# A nanobody against the sheet of a transposase

Our surface is a stretch of beta sheet and its neighbouring loops on an IS200/IS605 family transposase from Limnoraphis. The strands offer valines, leucines, histidines and a tyrosine alongside two glutamates, while the loops add an arginine, a lysine and an aspartate.

Here is the target: MVLKLSARAVSDIKAHLVLVSKYRKKVFTDEMLTTIEAVINKNLEKNGCELIEFNGEPDHVHLLFQYLPQLQLSKLVNSIKTATSRVLSKQFETQLKEIYWGKKVVWSSSYYVSSCGGVTVERLKEYIEEQERPN

And here is the starting nanobody: QVQLQESGGGLVQPGGSLRLSCAASGFIFGLAQYRWYRQAPGEEREFVAFIFPLIGSINYADSVKGRFTISRDNGKNTLYLQMNSLKPEDTAVYFCVAKPFGGPESWGQGTQVTVSS

Here is the predicted structure of the unmutated complex.
């Protein structure tokens, strides 16, 4: 483990991020998940972060990463969603358009992110279900 | 540390039902992913069902879809597998498995399910 001078020496700050597919569709193949992990890892490195763990399932991804305390997590999440969506929409266009009725979408607008303090599981679940339920 | 205790196994006739339970402790229940696996004698372990309580993600092996239901009770930190319309080929030791974020997979001791006339 490589400690970052300012953040890791002080707090070893980590974040959990869960990104959910649009409408919670079981869209992600193993090939897509491999691509998503690679894009996330590159994006995290550009932002001075380090990916610690990645887990992918057909309808979501989990990641654990180290980050610097000055980083705004919401901006990082948007960067990750944008970068992965662009690559997936290009490389897997046919598969994604078939599932999403021709629309260029990948991720739900809602996500779970937590750092050092955690977030209650039930609150996030209720929020995600409200965002996706009408469809 | 992480502890999983399965229960609810037993002997049942074909077409019958059983509910397996898995009591979990030693981690934040809702932030882990859970799976049921089963293993018949002389066979490799087989995936049965998946749940991630945080987002409500659920998945099943094709062999059990429509017959088995995975669920949980967050207040009791307990995972369930409701098994309906049981067949002789469902006979196996059933394992509860937890994967907490940032931690290793942990396996319960298993509970025997036997479907026989």
């Amino acid at each position: 483990m490589v400690l970052k001078l300012s953040a890791r020496a002080v707090s070893d700050i980590k974040a959990h991020l869960v990104l959910v597919s649009k409408y919670r569709k079981k869209v992600f193949t193993d090939e897509m998940l491999t691509t998503i992990e690679a894009v996330i890892n590159k994006n995290l490195e550009k932002n001075g972060c380090e990916l610690i763990e990645f887990n992918g399932e057909p309808d979501h991804v989990h990641l654990l990463f180290q980050y610097l305390p000055q980083l705004q997590l919401s901006k990082l999440v948007n960067s990750i969603k944008t970068a992965t969506s662009r690559v997936l929409s290009k490389q897997f266009e046919t598969q994604l358009k078939e599932i999403y009725w021709g629309k260029k979408v990948v991720w739900s607008s809602s996500y779970y992110v937590s750092s050092c303090g955690g977030v209650t599981v039930e609150r996030l679940k209720e929020y995600i279900e409200e965002q996706e339920r009408p469809n | 540390q992480v502890q999983l205790q399965e229960s609810g196994g037993g002997l049942v006739q074909p077409g019958g039902s059983l509910r397996l339970s898995c009591a979990a402790s030693g981690f934040i229940f809702g932030l882990a992913q859970y799976r049921w696996y089963r293993q018949a004698p002389g066979e490799e372990r087989e995936f049965v069902a998946f749940i991630f309580p945080l987002i409500g993600s659920i998945n099943y092996a094709d062999s059990v879809k429509g017959r088995f239901t995975i669920s949980r009770d967050n207040g009791k930190n307990t995972l369930y597998l409701q098994m309906n319309s049981l067949k002789p080929e469902d006979t196996a030791v059933y394992f509860c498995v937890a994967k907490p974020f940032g931690g290793p997979e942990s396996w319960g001791q298993g509970t025997q399910v036997t479907v026989s006339s």

All the structures and outcomes we discuss are computed predictions, with no experimental check behind them. Numbering is sequential along each chain, with no antibody scheme. Each mutant is made from the running best, and every replacement is in the binder.

## CDR2 and the target's charged edge

We begin with F50S in CDR2, where the phenylalanine rests against the target's Glu57 and His60. The mutant is predicted to bind worse, so we keep the starting design. No reliable pose emerges, but a plausible reading is that serine, in these surroundings, cannot make up for the ring's packing.

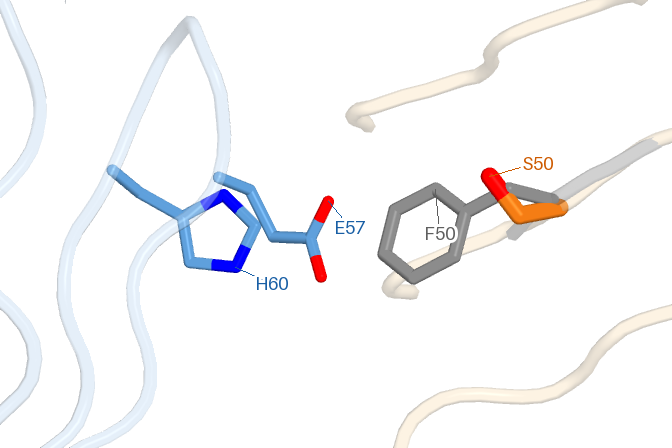
F50S, with the old side chain in gray, the new one in orange, and target Glu57 and His60 in blue. Here and below, any dashes link polar atoms that lie close in one sampled model; the description keeps to bonds found in a majority of the models.

Further along CDR2, N59M replaces an asparagine that hydrogen-bonds to target Lys26. This ranks far lower, and the binder cannot be placed with confidence. Methionine lacks the amide oxygen that accepts a bond from lysine, which suggests that this polar contact matters.

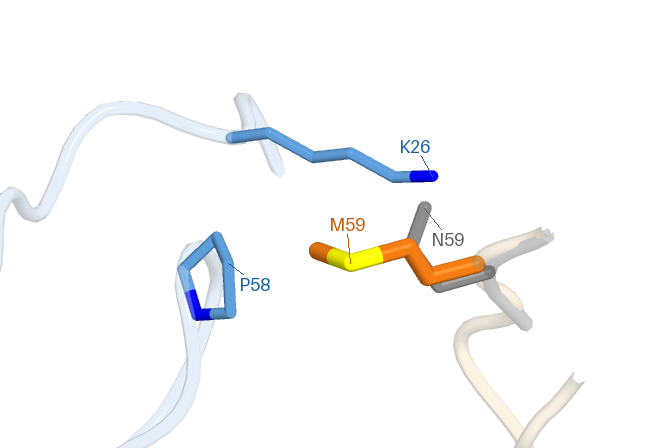
N59M beside target Lys26 and Pro58.

## CDR1 and CDR3 over the sheet

Now take G30I in CDR1 with P100V and F101L in CDR3. The binder's Gly30 and Pro100 have no lasting contacts, while its Phe101 lies on target His16, Val18 and His62. The combination is predicted to be beneficial and becomes the running best.

Binder Leu101 now meets target Glu53, His62, Leu63 and Leu64, and binder Gly56 gains a backbone hydrogen bond to target Arg24. A branched leucine may fit this neighbouring patch well, though we cannot divide the credit among the replacements.

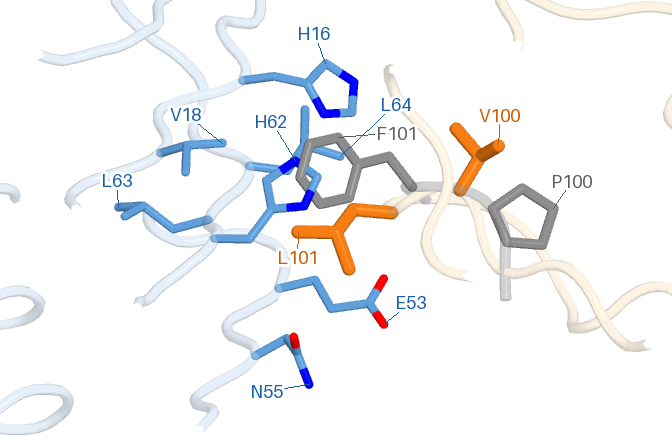
F101L and P100V, with target residues including His16, Val18, Glu53, His62 and Leu64.

I28T changes a CDR1 isoleucine that has no regular partner on the target. It is expected to help, and we carry it forward. The threonine finds no partner either, so the contacts leave this gain unexplained.

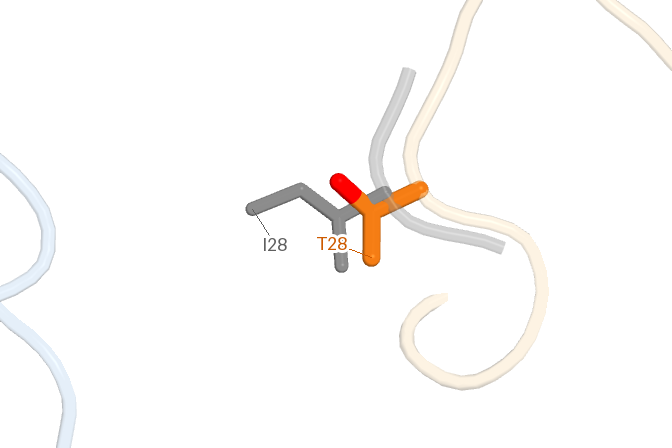
I28T, with no target residue near enough to draw.

## Around the target's His60 and Val18

Next come Q33F, L54F and I58L. In CDR1, Gln33 hydrogen-bonds to target Asn55 and His60. In CDR2, Leu54 leans on target Val18 and Tyr112, and Ile58 makes a backbone hydrogen bond with target Lys26. Predicted binding is much worse, and we discard the mutant. It has no trustworthy pose, so we can only suspect that the added rings crowd the sheet.

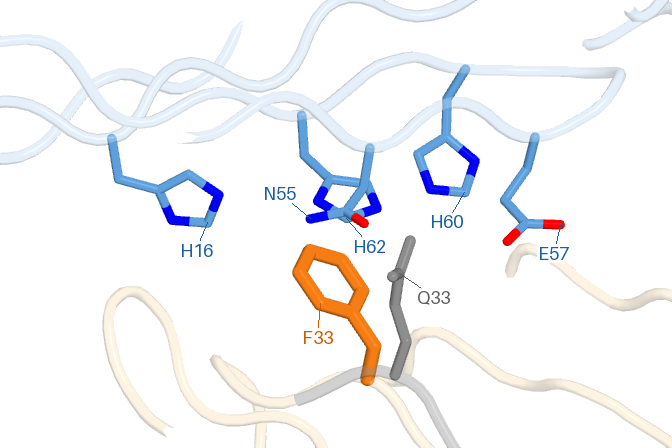
Q33F among target His16, Asn55, Glu57, His60 and His62.

Consider R35V, I55L and S57N. Arg35 of CDR1 forms a salt bridge with target Glu57. Ile55 of CDR2 touches target Val20 and His60 and has a backbone bond to target Arg24, while binder Ser57 hydrogen-bonds to target Asp59. Together the replacements are expected to hurt badly. The pose is uncertain. Valine cannot keep the salt bridge, which is one possible cause.

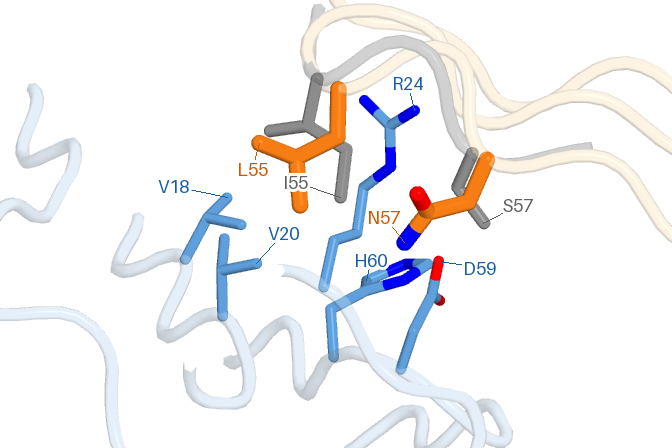
I55L and S57N near target Val20, Arg24, Asp59 and His60.

What about Q33M and Y34M in CDR1, with G103L in CDR3? Binder Gln33 has its bonds to target Asn55 and His60, binder Tyr34 has no stable contact, and binder Gly103 just grazes target Glu53. The mutant ranks far below the running best. Without a dependable pose, we cannot tell whether lost hydrogen bonds or altered loop shapes are responsible.

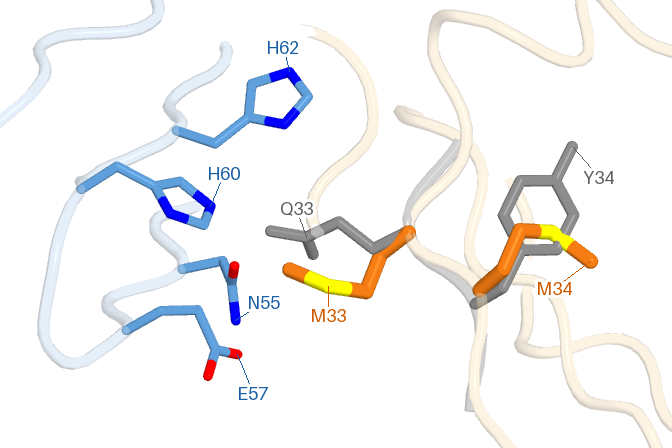
Q33M and Y34M with target Asn55, Glu57, His60 and His62.

F50L, L54F and I55Y all fall in CDR2. There Phe50 covers target Glu57 and His60, Leu54 covers target Val18 and Tyr112, and Ile55 meets target Val20, His60 and Arg24. This set is predicted to be strongly deleterious, and it yields no convincing placement. Perhaps aromatic rings are too bulky where aliphatic side chains sat against the target's valines.

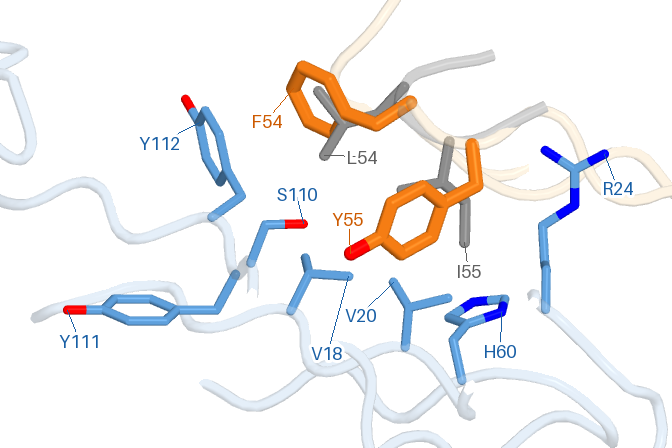
I55Y and L54F, with target residues including Val18, Val20, Arg24, His60 and Tyr112.

With G56M, S57L and K99R, we reach across the site. In CDR2, Gly56 brushes target Arg24 and Ser57 bonds to target Asp59, while in CDR3, Lys99 pairs with target Glu53. The mutant is predicted to bind far worse.

Here the pose shifts. Binder Met56 has no steady contact, binder Leu57 lies against target Arg24 and His60, and binder Arg99 touches target Asn55 and forms a salt bridge with target Glu57. Binder Leu31 trades target Tyr112 for His16, and binder Ile55 picks up target Val18 and Tyr112. Meanwhile, binder Gln33 loses target Asn55, and binder Phe50 loses target Glu57. The new contacts apparently do not repay the loss of the original polar pairs.

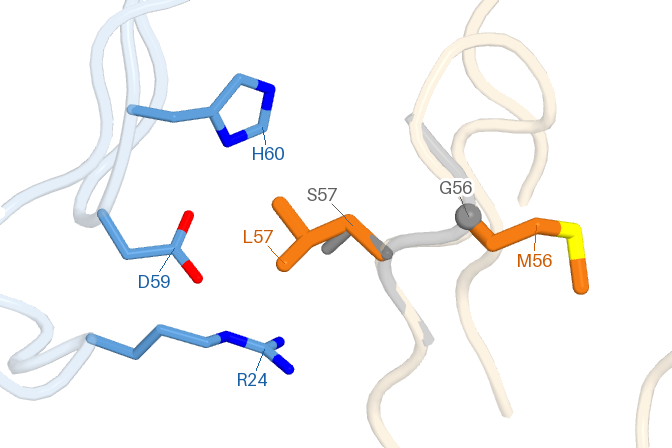
S57L and G56M beside target Arg24, Asp59 and His60.

Y34M and G103L appear again, now with L54I. Of the old binder residues, Tyr34 has no lasting contact, Gly103 skims target Glu53, and Leu54 sits on target Val18 and Tyr112. The result ranks much lower, with no reliable pose. Isoleucine branches closer to the backbone than leucine and might fit that patch poorly, but its effect is not isolated.

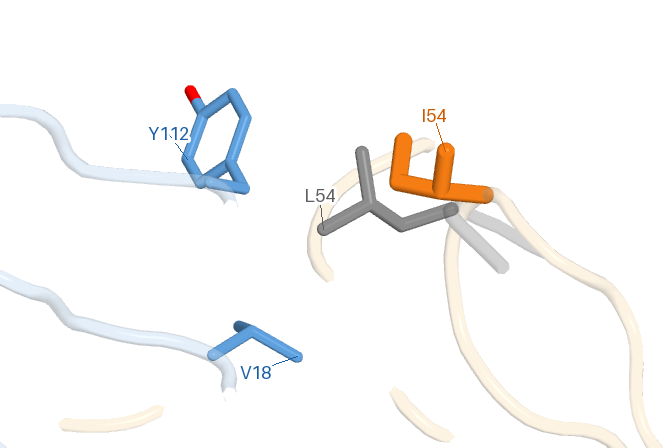
L54I against target Val18 and Tyr112.

Now we combine Q33M, F50S and I58T. Binder Gln33 bonds to target Asn55 and His60, binder Phe50 rests on target Glu57 and His60, and binder Ile58 has its backbone bond to target Lys26. This mutant is predicted to bind better, and it takes over as the running best.

Binder Met33 now lies against target Glu57, while binder Ser50 makes no stable contact. Binder Thr58 keeps the backbone bond, and binder Leu31 gains target His16. Notice that F50S ranks lower alone, and Q33M belongs to an earlier losing set. Methionine may take over some of the packing that the ring gives up, although the threonine and the changes already carried forward could also matter.

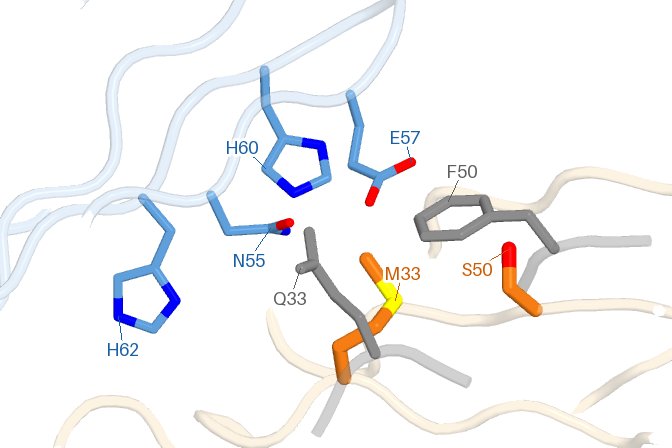
Q33M and F50S with target Asn55, Glu57, His60 and His62.

## The target's acidic residues

I30P, R35S and K99Y follow. Binder Ile30 has no regular partner, whereas binder Arg35 and Lys99 form salt bridges with target Glu57 and Glu53, respectively. The replacements are expected to hurt severely. No pose is dependable, but removing two positive charges opposite glutamates is a likely cost, and proline may also distort CDR1.

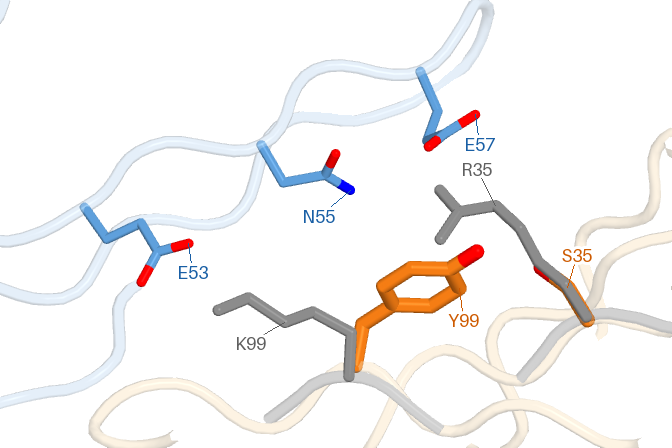
K99Y and R35S near target Glu53, Asn55 and Glu57.

Then we have R35P, S57T and G102Q. Binder Arg35 pairs with target Glu57, binder Ser57 bonds to target Asp59, and Gly102 in CDR3 makes a backbone hydrogen bond with target Glu53. The prediction is strongly deleterious, and the binder's placement is unresolved. Proline removes both a charge and a backbone hydrogen-bond donor, and glutamine may not fit where glycine approaches the strand. Either could contribute.

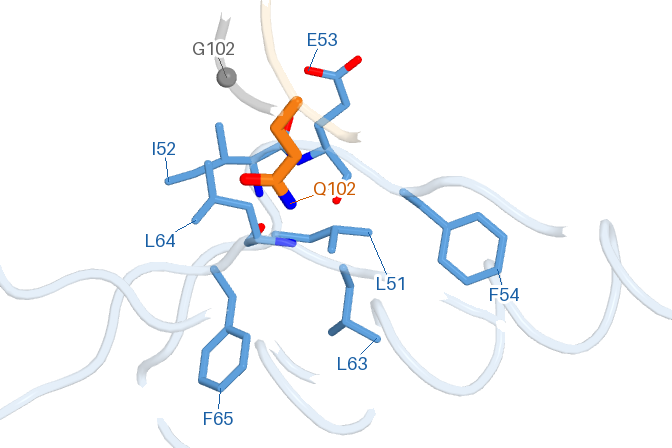
G102Q, with target residues including Ile52, Glu53, Phe54 and Leu64.

## The patch around the target's Val18 and Tyr112

Back in CDR2, we try F52L, L54M and S57N. Binder Phe52 spans target Val18, His60 and His62, binder Leu54 touches target Val18 and Tyr112, and binder Ser57 bonds to target Asp59. This mutant ranks far lower.

Binder Leu52 no longer reaches target His60, binder Met54 keeps only target Tyr112, and binder Ile55 moves from target Val20 to Val18. Binder Asn57 holds on to target Asp59 and adds a bond to target Arg24. We can infer that the extra polar contact does not offset thinner packing over the sheet.

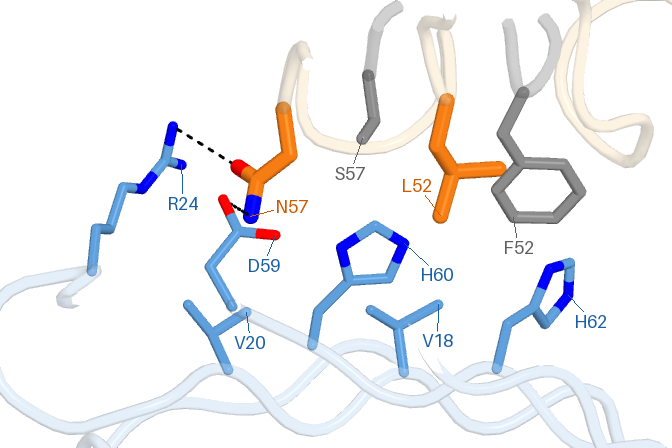
F52L and S57N with target Val18, Arg24, Asp59, His60 and His62.

Now Y34M and G103L are joined by P53V in CDR2. Binder Tyr34 and Pro53 have no steady contacts, and binder Gly103 only brushes target Glu53. The set is expected to help, and we keep it.

None of the new side chains holds a contact with the target, yet binder Ile30 now reaches target Tyr112, and binder Ile55 settles against target Arg24. The effect seems indirect, perhaps through loop shape. Y34M and G103L also occur in two much lower-ranked mutants, so their effect may depend on the surrounding sequence.

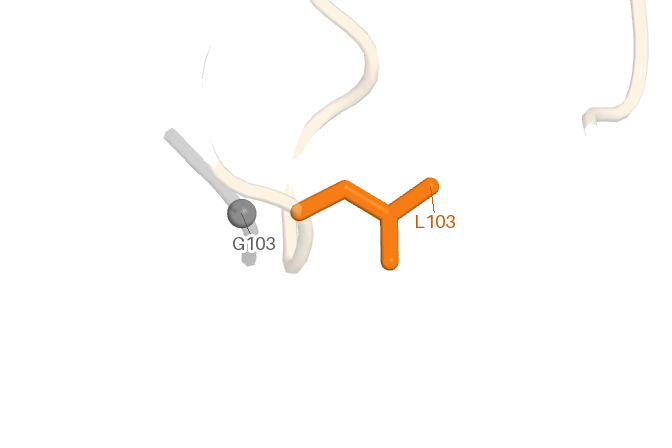
G103L, with no target residue close enough to be shown.

## The whole interface

That mutant is our best overall. It ranks far higher than the start, with a confidently predicted interface, and carries I28T, G30I, Q33M, Y34M, F50S, P53V, I58T, P100V, F101L and G103L.

Its sequence is: QVQLQESGGGLVQPGGSLRLSCAASGFTFILAMMRWYRQAPGEEREFVASIFVLIGSTNYADSVKGRFTISRDNGKNTLYLQMNSLKPEDTAVYFCVAKVLGLPESWGQGTQVTVSS

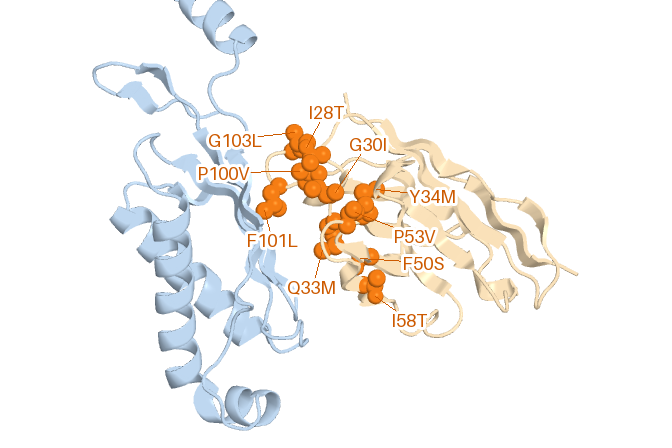
The final complex, with the target in pale blue, the binder in pale orange, and side chains that differ from the start as orange spheres.

So what does this target want? Over the sheet, the predictions favor a close-fitting hydrophobic cover. The binder's aromatic Phe52 and aliphatic Leu54 and Ile55 lie across target Val18, Val20, His60, His62 and Tyr112. Binder Ile30 and Leu31 add to the packing on target Tyr112, binder Met33 lies along target Glu57, and binder Leu101 reaches target Leu63 and Leu64.

Around that cover, they favor matched polar partners: binder Ser57 for target Asp59, binder Asn59 for target Lys26, and binder Lys99 for target Glu53, with backbone bonds at binder Thr58 and Gly102. Binder Arg35 also looks worth keeping. Its salt bridge is not among the final contacts, but both mutants that replace it rank far lower.

The predictions argue against methionine at binder position 59. They also discourage rings at binder positions 54 and 55 and the removal of positive charges facing the glutamates, though that evidence comes only from combined replacements. And they favor judging positions together, since serine at binder position 50 ranks lower alone yet belongs to the best design.